A tryptophan on a helix near the N terminus marked the binding site on the target, a transglutaminase-like domain-containing protein from Chloroflexota. The starting design, a 92-residue minibinder, faced it with two helices. All structures and binding effects here were predicted, and experiments might show something different.

Target sequence: MAFDRWIYLQPGELCDFDRSPAIRRKAKSLTRGARNKQQKFYRIFSFVKELPYGLEDWDLKASDTLKKGWGMCSGKSNLLVALLRSSGIPARYRIYRIKADTALWSRLSSASPKTTRMNELGEERDHVDCEVWLGKWMDCDPGRDSALEKGMLKLGGRIERNKVMDAKGKVHYLKLADYSDWIRQRQHRRTFRSDRMDVFADANKGFETIREIGRSK

Starting binder: MKVADLSPSTLRDAHEVYFGFIKAMREEGGVSPEQLALELRQFLRTAKRELKRKSADSGVTDAVLDDLFDIIARRGEGMTPDEFVRFVQRLR

Computed backbone of the complex, before any changes:
Amino acid sequence: MAFDRWIYLQPGELCDFDRSPAIRRKAKSLTRGARNKQQKFYRIFSFVKELPYGLEDWDLKASDTLKKGWGMCSGKSNLLVALLRSSGIPARYRIYRIKADTALWSRLSSASPKTTRMNELGEERDHVDCEVWLGKWMDCDPGRDSALEKGMLKLGGRIERNKVMDAKGKVHYLKLADYSDWIRQRQHRRTFRSDRMDVFADANKGFETIREIGRSK
Amino acid sequence: MKVADLSPSTLRDAHEVYFGFIKAMREEGGVSPEQLALELRQFLRTAKRELKRKSADSGVTDAVLDDLFDIIARRGEGMTPDEFVRFVQRLR
């Protein structure tokens, strides 16, 4: 019998574990001695979650994120999917809209004025996280590292995603086995794509400041 | 190359992954028609790529695999993988 949920175990253009010995080796290292799929998931998720969160272009391969050792919601979710699928655990991408955390961005703007223009208050954004199959679909969001989350809380922010709802109060989730086409189409809509690396660098300095607050006593 | 020329293993694998996908979509429930159409397109693209990569059959093309999945969708439900292989081989 072929594996149920076979599609959620397959590689893709950006989910490149089939072409990356480094991803396969990391998956084996993280899962060495694990007794079941739930323990394998926990170890893999913990590894990806603790990679530092930062803004970047969205079209990175999982191997790129692994080599860099940091990423944003899309890159970190893609690395998580790649490591899980490489370990025989079905996983998929979940995409939805979120609203900016106004309180957090106000405090970040005070520390880094350039980020104010990037983070116009109340703006909606795309967010990518994951679902994992452990006998049922389980939501998992590896996006923000724990130090960043602690700093956000100390600054009066919330770590829960502020999800955009339709007029009926429903969150619209797009669930994909392969998000490469969605990423490509999203990148084509952006008019300032690769030209805004100084904005990313500024925002990432702000995230490191928040992380330092989170680590402080 | 025609669908009936595909190896038994390719025919069996295609049948199994297609109905595995259909079963997973039915079990999930509440999937909108738009989401289902998107998932099906991604399934077919991925399945064709992986079947070509793994196939021992020389010359397997997207066109042949499109025909295969059309046959599976129209005629394959309720057959075991072996029944489906025999059904396809009779189309020669």

## Step 1: Q35D

According to the prediction, the Q35D variant bound far worse than the starting design, which remained the current lead. On binder helix 2, Q35 had rested against target K175 and hydrogen-bonded to its backbone. Aspartate is shorter and cannot donate a hydrogen bond, a plausible cause, but the variant could not be placed reliably on the target.

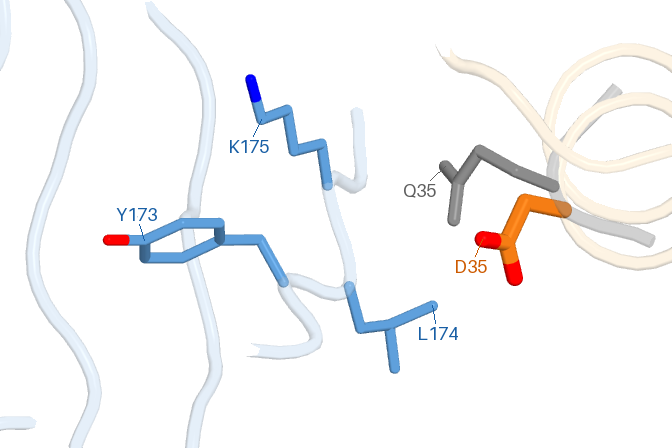
Q35D laid onto the earlier pose, with the old side chain gray, the new one orange and target Y173, L174 and K175 blue. Only one of the repeated predictions is pictured each time, with dashes for its possible hydrogen bonds; the text follows the consensus of the predictions, so the two can differ.

## Step 2: E16M

The E16M mutation seemed to help predicted binding, and the variant became the current lead. On helix 1, glutamate had only grazed target M1, whereas methionine lay against both M1 and F3. Helix 2 also gained contacts with target L174 and L176, although binder Q42 lost its hold on L176 and the nearby backbone. Either the new nonpolar contact or this rearrangement may have been responsible.

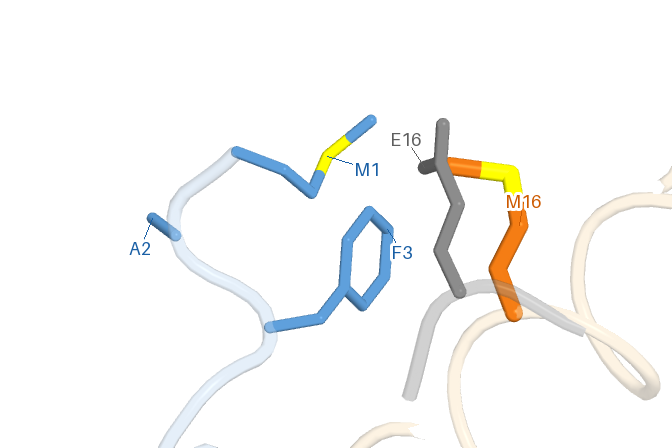
E16M beside target M1, A2 and F3.

## Step 3: R41S and D57E

Grafting R41S and D57E onto the current lead loosened its modelled grip, and neither was kept. R41 on helix 2 had formed a salt bridge with target D181, which serine did not reach. Loop position 57 made no lasting target contact with either side chain. Losing touch with D181 was the likelier cause, though the mutations were not tested apart.

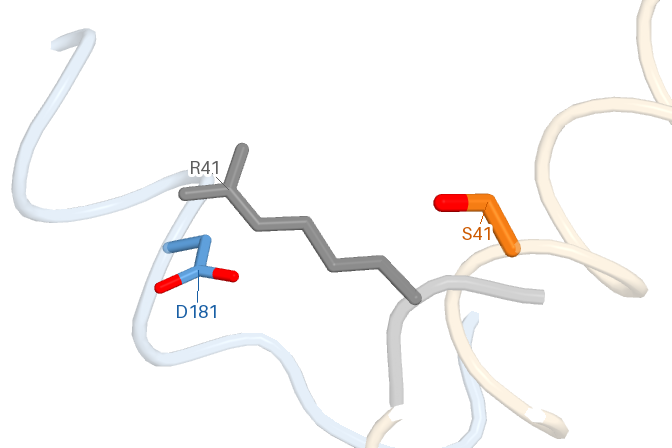
R41S beside target D181.

## Step 4: M16S and L38Y

The predicted effect of M16S with L38Y was that binding got neither stronger nor weaker, so the current lead stood. Serine gave up target F3 and only brushed M1. On helix 2, tyrosine kept leucine's contacts with target L176 and D181, reached L174 and W182, and hydrogen-bonded to Q185. A gain may have offset a loss, or both may have mattered little.

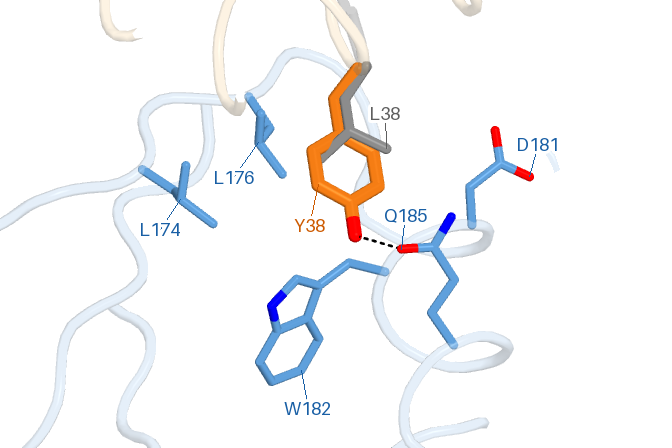
L38Y among target L174, L176, D181, W182 and Q185.

## Step 5: F21Y

When F21Y was applied, computed binding went down sharply, and the mutation was dropped. F21 on helix 1 had no persistent target contact, and tyrosine only skimmed target I7. Among other shifts, binder R41 lost its salt bridge to target D181, and T46 replaced Q42 against target I7. Direct contacts explained little; perhaps the added hydroxyl disturbed packing between the binder's helices.

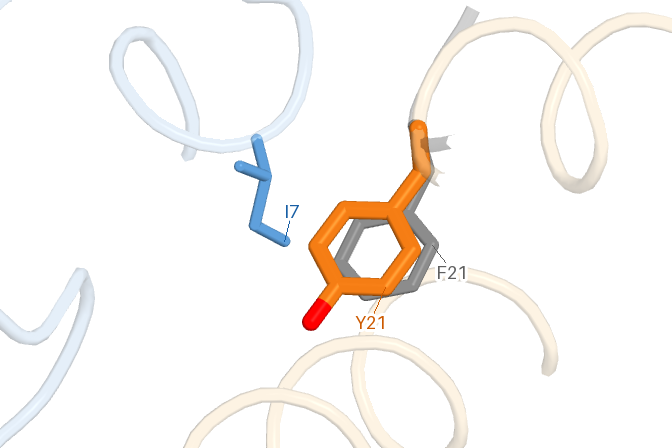
F21Y near target I7.

## Step 6: K23E and L38M

Introduced into the current lead, K23E and L38M produced a large loss in predicted binding and were discarded. K23 on helix 1 had paired with target D4, and glutamate broke that salt bridge. M38 kept target L176 and traded D181 for L174 and W182, while binder R41 again lost its salt bridge. Reversing a charge near an acidic residue was a plausible cause, but methionine could have shared the blame.

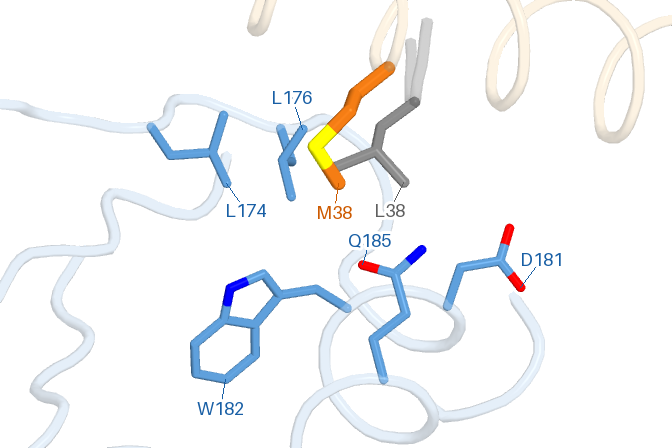
L38M among target L174, L176, D181, W182 and Q185.

## Step 7: V17L and Q42F

The variant carrying V17L and Q42F was predicted to bind better, and it became the current lead. On helix 1, L17 met target F3 and W6, as valine had. On helix 2, F42 retained glutamine's contacts with target I7 and D178 and added Q10 and A177, while binder F21 now reached I7. The broad ring may have filled the space between the target's helix and loops better, although its effect was not isolated.

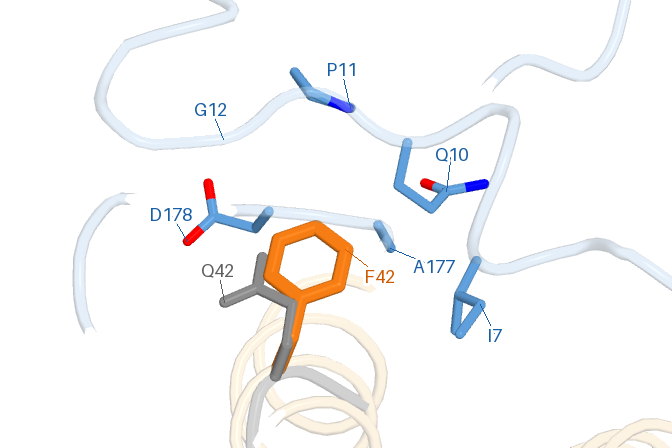
Q42F among target I7, Q10, P11, A177 and D178.

## Step 8: E39Q and T46S

The E39Q and T46S mutations, both on helix 2, seemed to do little for modelled binding and were not kept. Like glutamate, Q39 touched target L176 and hydrogen-bonded to Y8 and the A177 backbone. S46 preserved threonine's contacts with target W6 and Q10. Apparently neither the charge at 39 nor the methyl group at 46 was essential.

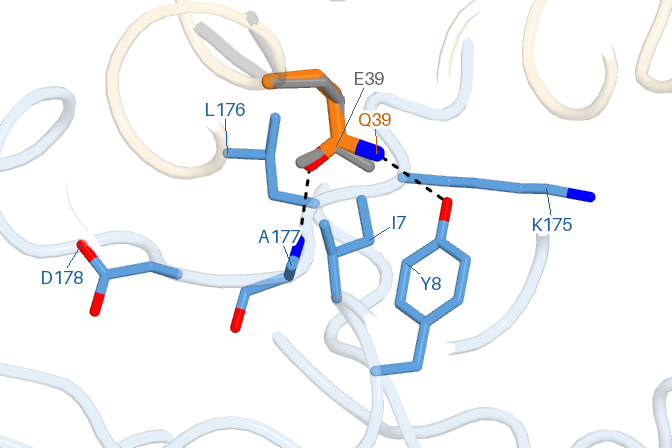
E39Q near target Y8, L176 and A177.

## Step 9: L38I and R45K

Adding L38I and R45K left the predicted grip about the same, and the current lead stayed. Isoleucine held target L176 but lost leucine's contacts with D181 and W182. Further along helix 2, lysine maintained arginine's salt bridge to target D181, suggesting that either positive side chain could serve. Binder E27 also gained a salt bridge to target R5.

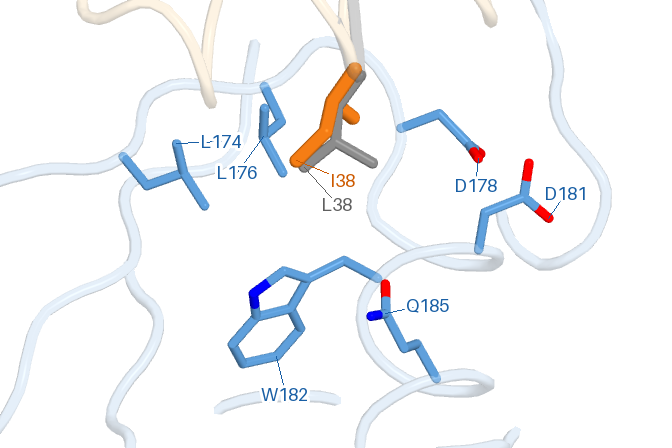
L38I near target L176, D181 and W182.

## Step 10: E50K

The expected effect of E50K was neither stronger nor weaker binding, and it was set aside. Both side chains at this helix 2 position leaned on target W6, so the contact probably depended more on their carbon chains than on charge. Binder R49 lost its hydrogen bond to the backbone of target P11 at no evident cost.

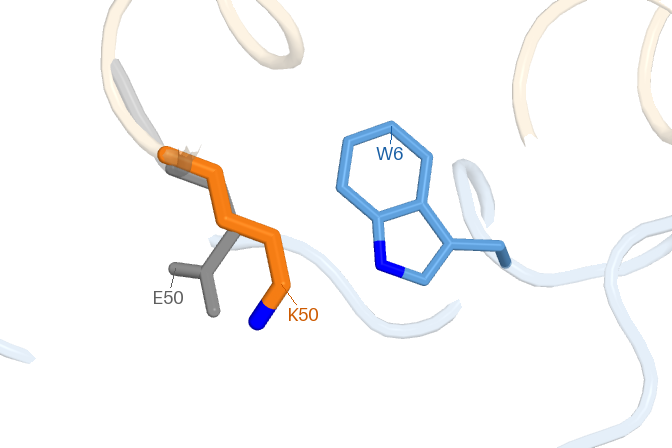
E50K beside target W6.

## Step 11: M16E and T46V

With M16E and T46V applied, computed binding stayed flat, and neither was carried forward. Restoring glutamate removed the contact with target F3, while valine, similar in shape to threonine, still met target W6 and Q10. Binder R45 gained a salt bridge to target D178. Methionine may have mattered less in this background than at step 2, or the other changes compensated.

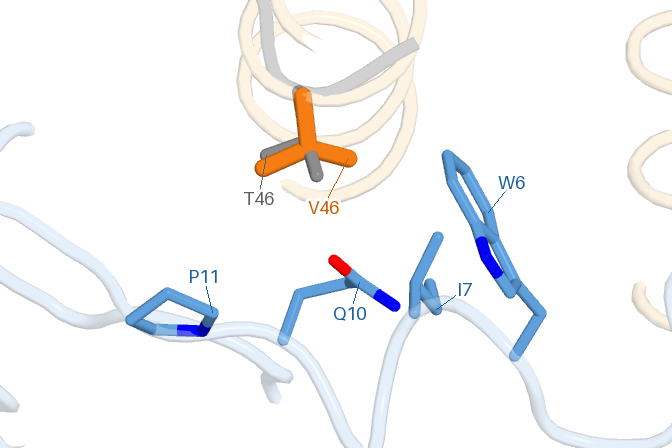
T46V among target W6, I7, Q10 and P11.

## Step 12: L17V and E28Q

Introduced together, L17V and E28Q produced no net change in predicted binding, so the current lead held. Valine still touched target F3 and W6. On helix 1, position 28 exchanged its salt bridge to target R92 for contact with K175, and binder R45 paired with target D178. Tolerance of valine pointed toward F42 as the source of the gain at step 7, though E28Q clouded the comparison.

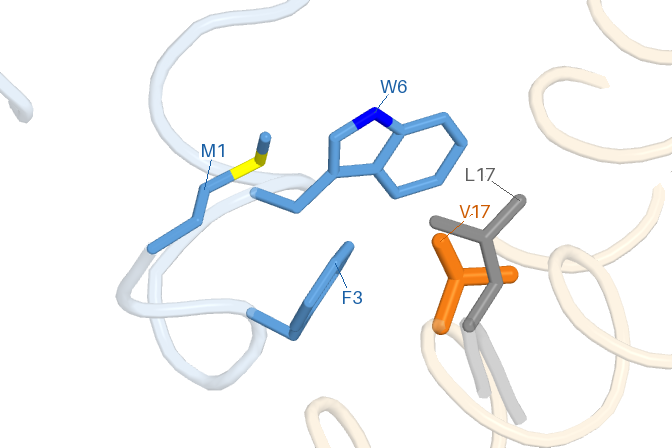
L17V beside target M1, F3 and W6.

## Step 13: R41Q

According to the prediction, the R41Q variant bound much like the current lead, which was retained. Glutamine stayed against target D181 and replaced the salt bridge with a hydrogen bond, while binder R45 added a bridge to target D178. Taken with step 3, this suggested that reaching D181 mattered more than carrying a charge.

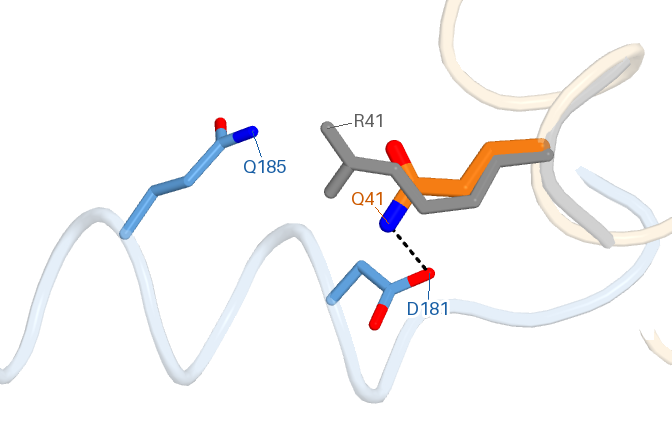
R41Q near target D181 and Q185.

## Step 14: M16V

The M16V mutation seemed to do nothing to computed binding and was not adopted. The shorter valine lost methionine's contact with target F3. As at step 11, that contact appeared dispensable in this background.

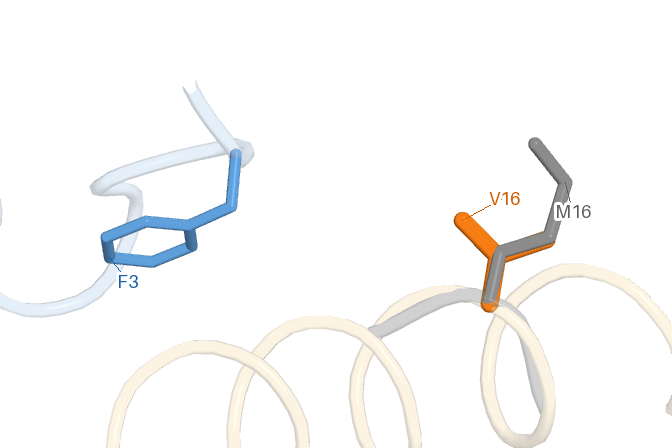
M16V near target F3.

## Step 15: E34W and F43S

Grafting E34W and F43S onto helix 2 greatly loosened the modelled grip, and both were rejected. W34 kept target L174, reached W182 and hydrogen-bonded to Q185. However, F43 had nestled against target W6 and I7, and serine scarcely reached I7. Binder A47 also lost target W6, and F42 lost target Q10. A hole in this hydrophobic cluster probably outweighed the new contacts, though harm from the bulky W34 could not be excluded.

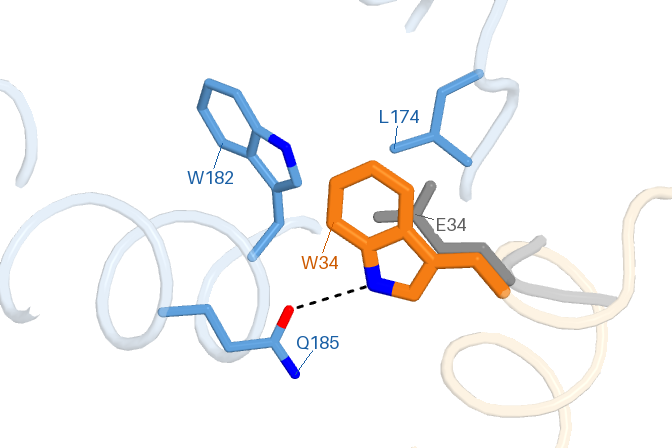
E34W near target L174, W182 and Q185.

## Step 16: L17M

The predicted effect of L17M was essentially unchanged binding, so leucine stayed. Methionine touched the same target residues, F3 and W6. These aromatic rings seemed to accept nonpolar partners of several shapes.

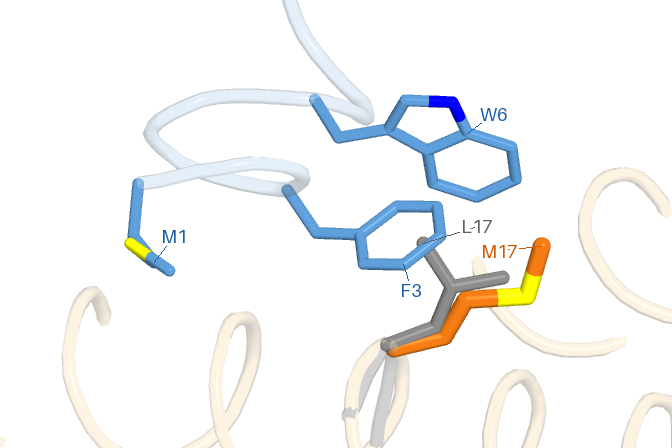
L17M beside target M1, F3 and W6.

## The best design and what the predictions favored

The best design came from step 7. It carried E16M, V17L and Q42F and was predicted to bind far better than the start, with a confidently modelled interface.

Final binder: MKVADLSPSTLRDAHMLYFGFIKAMREEGGVSPEQLALELRFFLRTAKRELKRKSADSGVTDAVLDDLFDIIARRGEGMTPDEFVRFVQRLR

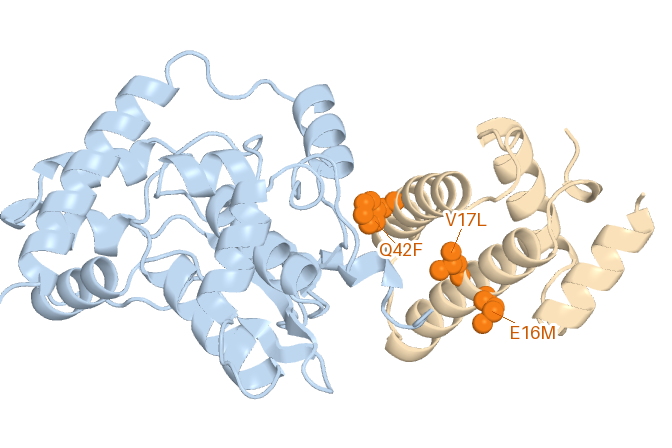
The whole final complex, with the target pale blue, the binder pale orange and the E16M, V17L and Q42F side chains as orange spheres.

The predictions favored a hydrophobic cluster over target F3, W6 and I7, built from binder F21, F42, F43 and a nonpolar residue at 17. Methionine at 16 helped early but later looked replaceable. Along the target's L174 to L176 strand, they favored glutamine at 35, a hydrophobic side chain at 38 and a hydrogen-bonding one at 39. Target D181 suited a long polar residue at binder position 41 and a positive one at 45, while positions 28, 46 and 50 tolerated the mutations tried.

The clearest things to avoid were aspartate at 35 and tyrosine at 21. Serine at 41 or 43 and charge reversal at 23 also looked unfavorable, although each was tested only alongside another mutation. Extra contacts with target W182 and Q185 were not enough to improve any variant that reached both.